The binder, a nanobody, covers a surface of a CRM domain-containing protein from Myxococcia made up of two helices and their neighboring loops. The helices carry glutamates among small and nonpolar residues, while one loop is rich in lysine and arginine. All structures and binding effects described here are computed predictions, and none has been measured.

Target sequence: MPLTGKQRRHLRALGHHLEPVVIVGQSGVTEGVIAAVEQALQDHELIKVKINEGPETRQEASARIAEGTGAEQAQLLGRTALYFKKRKEKSKFEKF

Starting nanobody: EVQLVESGGGLVQAGGSLRLSCVASGITIGSRSMAWYRQPPGNERDWVATIYRDSALYADSVKGRFTVSRDNAKNTLYLQMNSLEPEDTATYYCWDSREQIWGQGTLVTVSS

The two are predicted to dock like this:
């Protein structure tokens, strides 16, 4: 289910001080990056990814990440993006 | 309907090897991230490995000993476990990233 504008604002507020846990390098959103993003989402549900220069647009990067993980982008700000995927079990985001 | 069925667990002596299998139905494993987790007796579930297409990540505790792989024709995920230690004793679970579905688990017991 897509994030609402209210949910996006809430997630952005929570994510403001997060440090990037995954870095997308010059090779772009590789298979290794998708595996890393998936593990980070299972650990944290809301993560910050640093998107350095690569061959994909930011929209293409989001499509590749969504295909591999099911995550949604809550924010894209400069070279960083917030991605969100709620865990089915023991989620920190049951009521948002 | 998505189902994941693990097999291949058993009793093995330390230093030995086992290969676990996870047969998937209702999904195509090659189109998504898949993972192995394990739950030691009396403990929480721990991440073991994640694979997307041809790229895999491993927990530090299993690097160099475990290899995750897939056979897309059989829609099956594998975990090759070598140089097993008693600390590897756990129920091993296959996990699908898209539906977030767990299998029933397969027990691995490593005796010293």
């Amino acid at each position: 289910m897509p994030l609402t504008g209210k949910q996006r604002r809430h997630l952005r507020a929570l994510g403001h001080h997060l440090e990037p846990v995954v870095i997308v390098g010059q090779s772009g959103v590789t298979e290794g990056v998708i595996a890393a993003v998936e593990q980070a989402l299972q650990d944290h549900e809301l993560i910050k990814v640093k998107i350095n220069e690569g061959p994909e647009t930011r929209q293409e990067a989001s499509a590749r990440i969504a295909e591999g993980t099911g995550a949604e982008q809550a924010q894209l700000l400069g070279r960083t993006a917030l991605y969100f995927k709620k865990r089915k079990e023991k989620s920190k985001f049951e009521k948002f | 309907e998505v189902q994941l069925v693990e097999s291949g667990g058993g009793l093995v002596q330390a230093g030995g090897s086992l290969r676990l299998s996870c047969v998937a139905s209702g999904i195509t494993i090659g189109s998504r991230s898949m993972a192995w987790y394990r739950q030691p007796p009396g403990n929480e579930r721990d991440w073991v490995a994640t694979i997307y297409r041809d790229s895999a990540l491993y927990a530090d505790s299993v690097k160099g000993r475990f290899t995750v792989s897939r056979d897309n024709a059989k829609n099956t995920l594998y975990l090759q476990m070598n140089s097993l230690e008693p600390e590897d004793t756990a129920t091993y679970y296959c996990w699908d990233s898209r539906e977030q579905i767990w299998g029933q688990g397969t027990l691995v017991t490593v005796s010293s």

Residues are numbered sequentially along each chain, not by an antibody scheme. At the start, the binder's CDR2 lies against the target helix bearing E31 and A35, and its framework hydrogen-bonds to target Q39. CDR3 reaches from target E38 to the basic loop, K85 to K88. Every swap is in the binder.

## Variant 1: Y52F, R53Y, L57V, I101V

Y52F, R53Y and L57V in CDR2, with I101V in CDR3, give a predicted gain over the starting design. F52 keeps the tyrosine's packing on target E31, I34 and G68 but leaves A35. Position 53 moves from target E31 to E67, where tyrosine packs and forms a hydrogen bond. The shorter V57 trades target A35 and A36 for E31 and G32, while position 101 still only grazes K88.

Elsewhere, binder S33 shifts from target E38 to G68, S97 gains hydrogen bonds to E38 and the T69 backbone, and the bonds to Q39 disappear. The binder seems to settle toward the second helix, though no single swap can be credited. All four are carried forward.

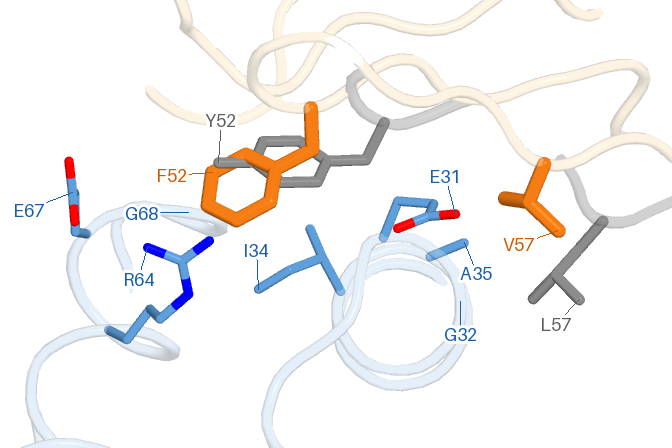
Y52F and L57V near target E31, G32, I34 and G68, with old side chains in gray, new ones in orange and target residues in blue. Throughout, dashed lines are the polar contacts of just the one model drawn; the description keeps to bonds found in a majority of the models.

## Variant 2: F52P, Y53F, S55T, E99D

Together, F52P, Y53F, S55T and E99D are predicted to destabilize the complex. Proline at 52 no longer reaches target G68, and F53, lacking the hydroxyl, leaves E67 for E31. T55 adds hydrogen bonds to E31, and D99 preserves the backbone bond to target K88. Binder S33 also loses its packing on G68, so the added bonds to E31 may not make up for a weaker hold on the second helix. Variant 1 remains the best design so far.

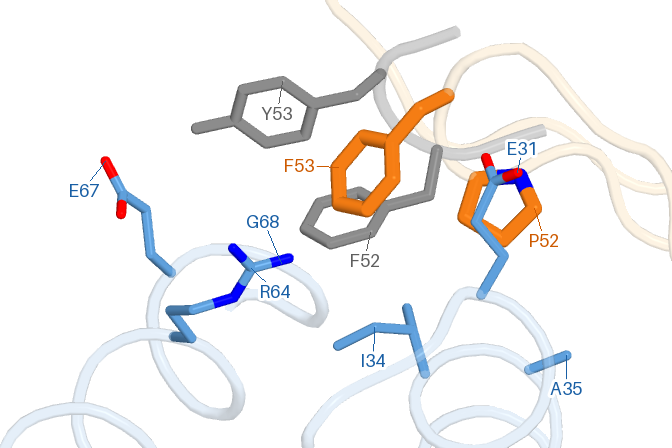
F52P and Y53F near target E31, I34, E67 and G68.

## Variant 3: R98P

R98P in CDR3 brings a large predicted loss, with no reliable binding arrangement. In variant 1, R98 hydrogen-bonds to the backbone of target E67 and packs on G70. Proline has no hydrogen-bond donor and restricts the loop's backbone, either of which could matter in this background. The swap is not kept.

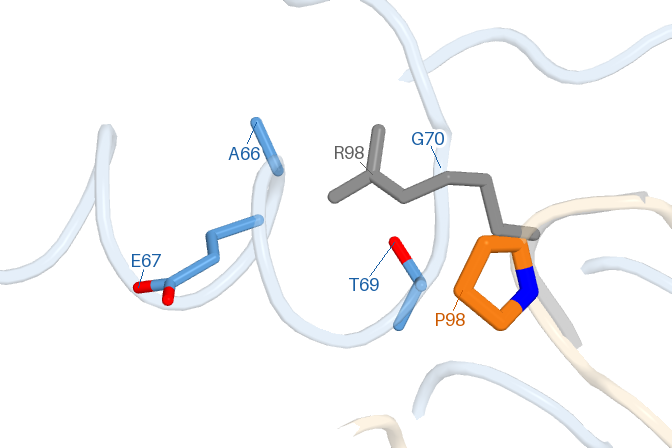
R98P near target E67, T69 and G70, with the variant laid onto the earlier design's pose.

## Variant 4: S33Y

S33Y in CDR1 is predicted to destabilize the complex severely, and the binder cannot be placed with confidence. S33 sits against target G68, whose lack of a side chain allows a close approach. A tyrosine ring probably does not fit there, and serine stays.

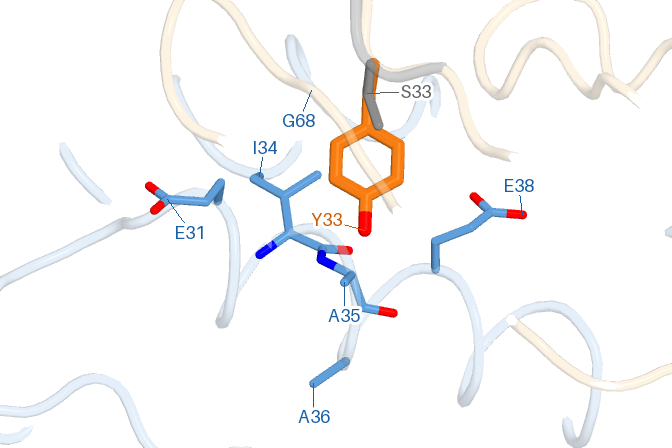
S33Y near target I34, E38 and G68, overlaid on the earlier design's pose.

## Variant 5: V57I

The CDR2 swap V57I produces a large predicted loss and no dependable model of the complex. V57 rests on target E31 and G32, where an extra carbon might crowd the helix. Size alone is an incomplete explanation, since leucine was accommodated here in the starting design, with different contacts. Valine is retained.

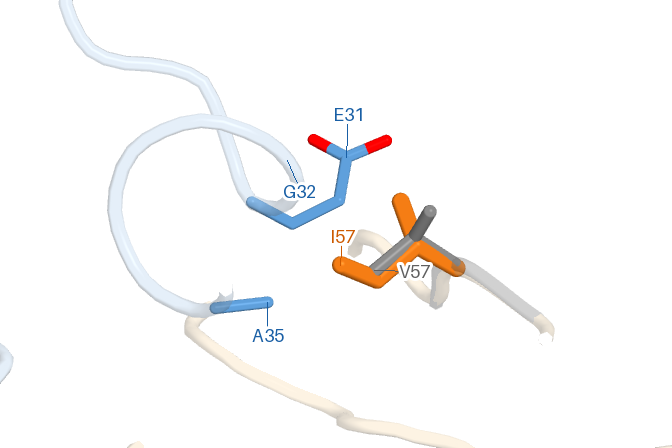
V57I beside target E31, G32 and A35, overlaid on the earlier design's pose.

## Variant 6: A56T

With A56T in CDR2, the predicted loss is large and the binder's placement becomes uncertain. A56 only brushes target E31, so the contacts do not explain the result. A branched side chain may disturb the shape of the loop. Alanine is retained.

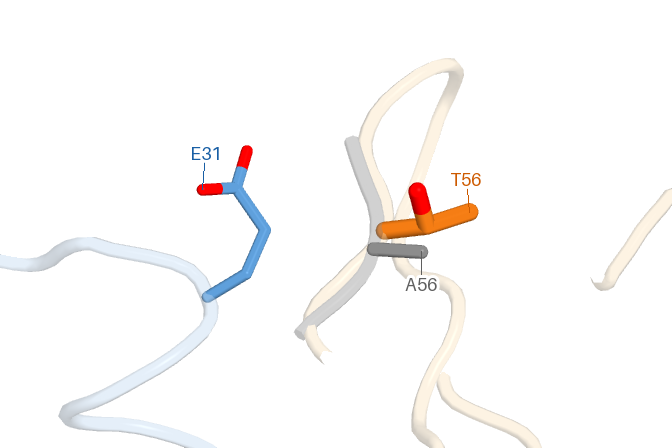
A56T beside target E31.

## Variant 7: Y53W

Y53W is predicted to destabilize the complex strongly, leaving no trustworthy pose. Y53 in CDR2 packs on target E67 and hydrogen-bonds to it. Tryptophan is also aromatic, but it is bulkier and holds its donor in a different place, so it may be unable to reproduce that fit. The swap is dropped.

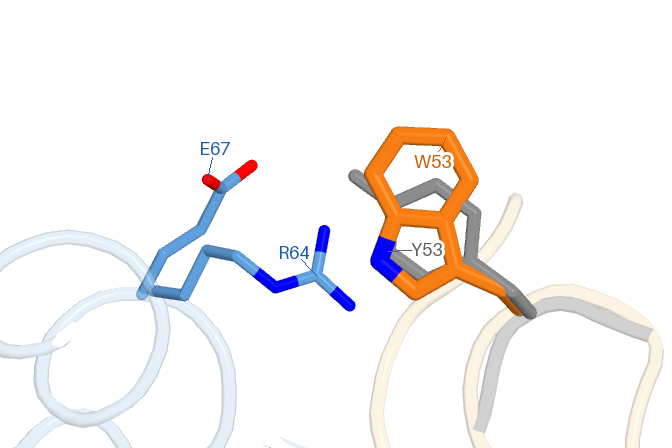
Y53W near target R64 and E67.

## Variant 8: S55K

S55K in CDR2 yields a predicted gain. Like the serine, K55 packs on target E31. A positive charge near this glutamate is a plausible benefit, although no salt bridge appears in the model. In CDR3, S97 loses its bond to the target T69 backbone and R98 lifts off G70. This variant becomes the best design so far.

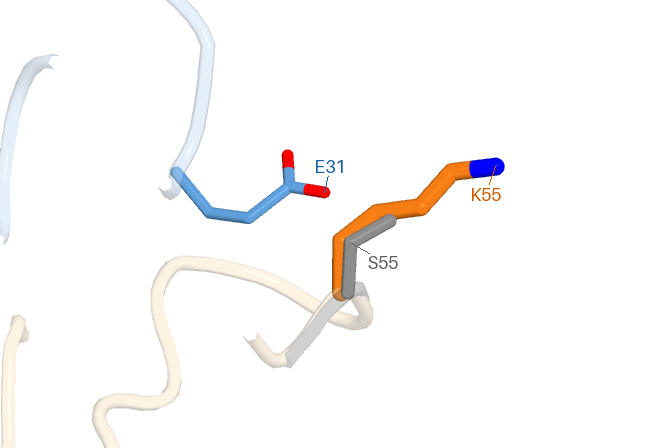
S55K beside target E31.

## Variant 9: R98P

R98P, now made alongside K55, is predicted to stabilize the complex. The arginine's hydrogen bond to the target E67 backbone gives way to proline packing on T69. Binder S33 exchanges its side-chain bond to the G68 backbone for one between the two backbones, and framework W47 leaves target A35 and Q39.

The same swap gave a large predicted loss in variant 3, which differs only at position 55. With K55 present, R98 had already left G70, so the loop may sit in a way that suits a compact, rigid residue. P98 is carried forward in the new best design so far.

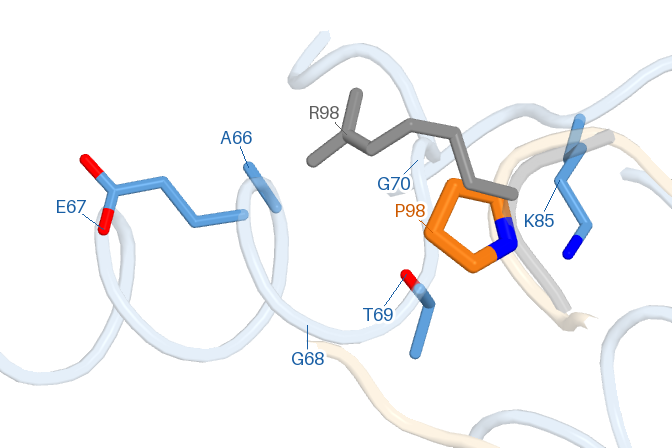
R98P near target E67, G68, T69 and G70.

## Variant 10: V57W

A large predicted loss follows V57W, with no credible docking of the binder. Valine lies close against target E31 and G32, and the much larger indole probably cannot be accommodated there. As with isoleucine, enlarging this valine is disfavored, and variant 9 stands.

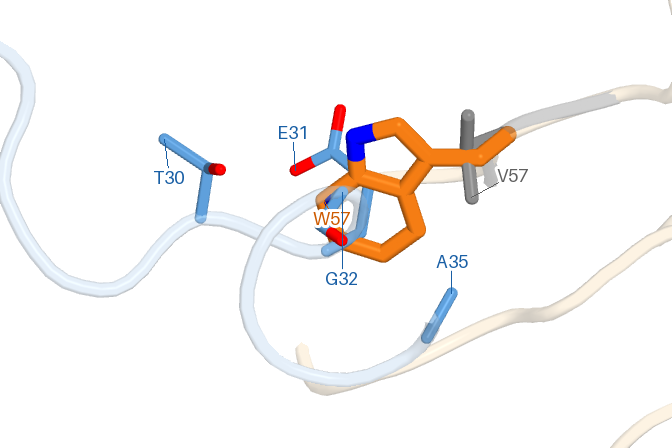
V57W near target T30, E31, G32 and A35, overlaid on the earlier design's pose.

## Variant 11: F52V, Y53N, P98Q, Q100T

The combination of F52V, Y53N, P98Q and Q100T is predicted to destabilize the complex greatly, and no reliable pose emerges. F52 had spanned both target helices, touching E31, I34, R64 and G68, whereas Y53 by now only grazes R64. In CDR3, P98 packed on target T69, and Q100 lay against K85 and K88 while bonding to the K86 backbone. Shorter residues at 52 and 100 probably give up much of that reach, but the effects cannot be separated. None is kept.

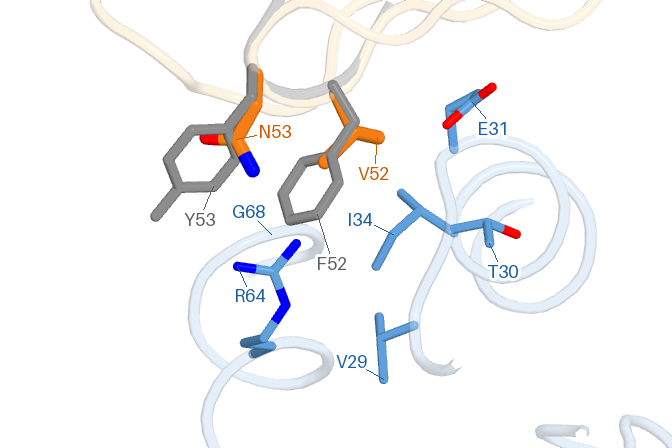
F52V and Y53N near target E31, I34, R64 and G68, overlaid on the earlier design's pose.

## Variant 12: F52Y, K55S, P98R, E99D

F52Y, K55S, P98R and E99D together cause a large predicted loss, leaving the binding arrangement unresolved. The first three restore starting residues, adding a hydroxyl to the ring between the target helices and replacing the side chains on target E31 and T69. E99 binds target K88 through its backbone, as aspartate also did in variant 2. Undoing K55 and P98 plausibly contributes, but each new residue has been accommodated before, so the contacts do not explain the size of the loss. Variant 9 remains the best design so far.

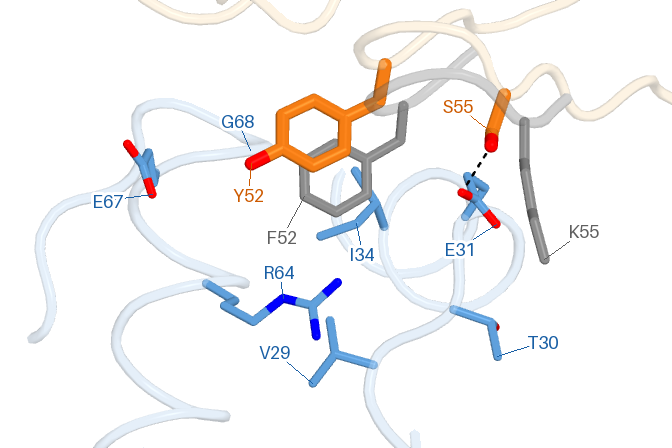
F52Y and K55S near target E31, I34, R64 and G68.

## Variant 13: V101Y

V101Y in CDR3 leaves predicted binding essentially unchanged. Both side chains make only glancing contact with target K88, which suggests a tolerant position at the rim. The backbone bond from binder S33 to target G68 and a bond from S97 to K85 are lost without evident cost. Valine stays.

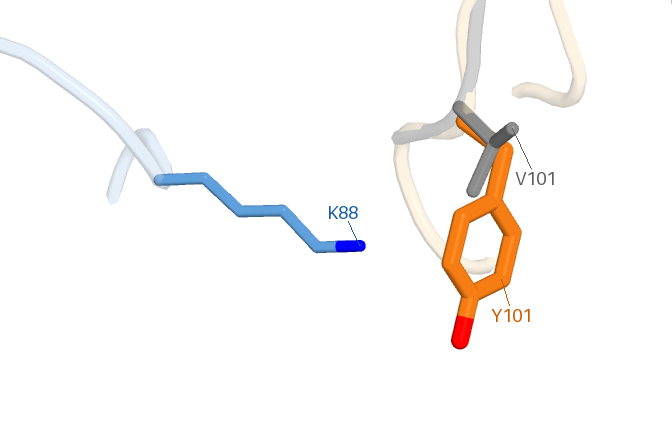
V101Y beside target K88.

## Variant 14: A56P

A56P is predicted to destabilize the complex, though less than A56T did. Proline, like alanine, scarcely meets target E31, and framework Y37 gains a hydrogen bond to target Q39. These contacts do not account for the loss, which again may reflect the shape of CDR2. The swap is not kept.

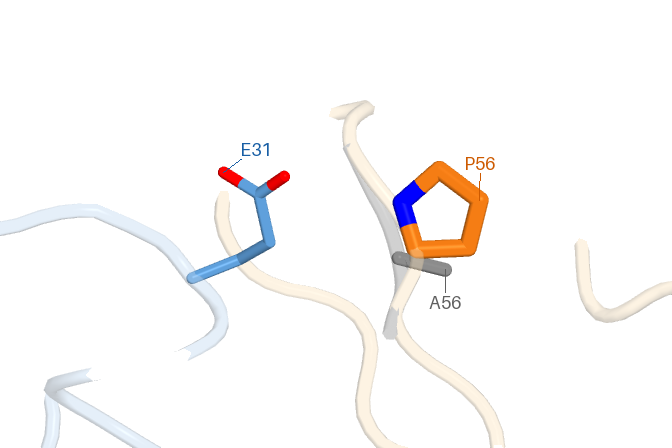
A56P beside target E31.

## Variant 15: S33H, K55N, S97K, P98T

For S33H, K55N, S97K and P98T, the predicted loss is large, with no well-defined complex. S97 had hydrogen-bonded to both target E38 and K85. Lysine could complement E38, but it is much longer and would bring a like charge toward K85. Histidine adds bulk against target G68, while the other swaps replace the residues packed on E31 and T69. Any of these could contribute, and all are dropped.

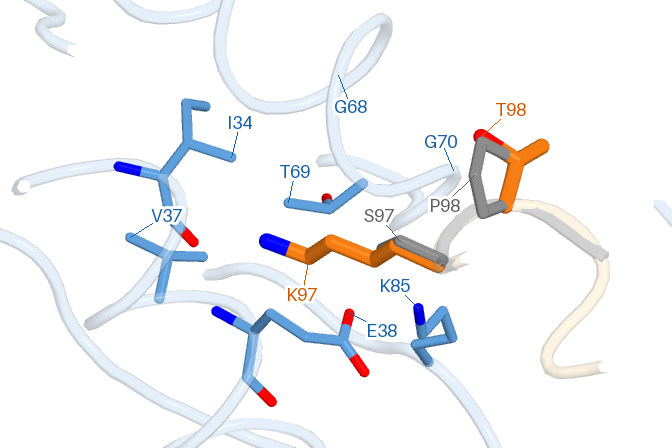
S97K and P98T near target E38, T69 and K85, overlaid on the earlier design's pose.

## Variant 16: T50I, F52A, A56E, S97A

T50I, F52A, A56E and S97A are jointly predicted to destabilize the complex heavily, and the binder has no convincing placement. The alanines remove the ring that bridges the target helices and the hydroxyl that bonds near E38 and K85. I50 adds bulk at target A35, and E56 puts a negative charge near E31. Their separate shares are unknown, and none is carried forward.

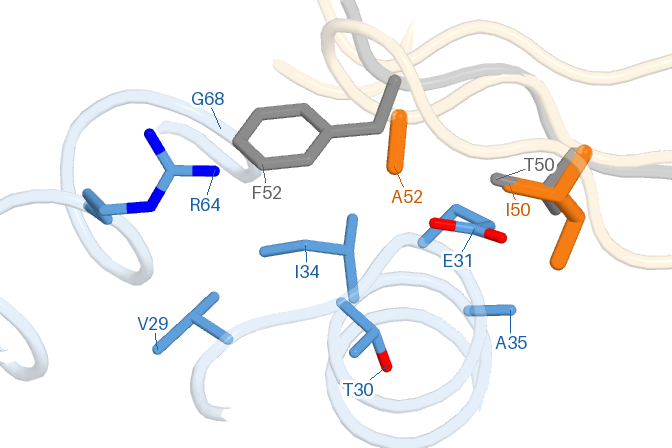
F52A and T50I near target E31, I34, A35 and G68, overlaid on the earlier design's pose.

## What the target wants from a binder

The best design overall is variant 9, which carries Y52F, R53Y, S55K, L57V, R98P and I101V. It shows a large predicted gain over the start and has a confidently modelled interface.

Final nanobody: EVQLVESGGGLVQAGGSLRLSCVASGITIGSRSMAWYRQPPGNERDWVATIFYDKAVYADSVKGRFTVSRDNAKNTLYLQMNSLEPEDTATYYCWDSPEQVWGQGTLVTVSS

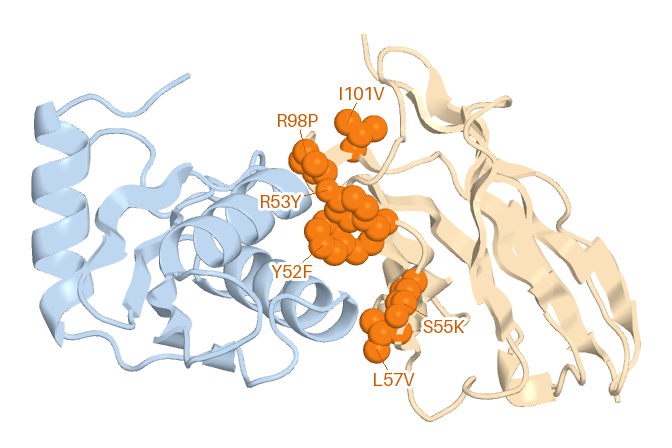
The final complex, with the target in pale blue, the binder in pale orange and side chains that differ from the start as orange spheres.

On the helices, the predictions favor an aromatic ring at binder position 52, spanning target E31, I34, R64 and G68, although this position was never changed alone. They also favor a small serine at 33 against G68, lysine at 55 beside E31 and a compact valine at 57 over G32. Binder T50 covers target A35, and Y37 hydrogen-bonds to Q42.

In CDR3, the favored design uses hydrogen-bonding side chains: W95 and S97 engage target E38, and S97 and Q100 hold the K85 to K88 loop, helped by the backbone of E99. Proline at 98 suits target T69, but was favored only with K55 present. Position 101 accepts either valine or tyrosine.

The predictions argue against added bulk at 33 or 57, tryptophan at 53, and threonine or proline at 56, even though that position hardly contacts the target.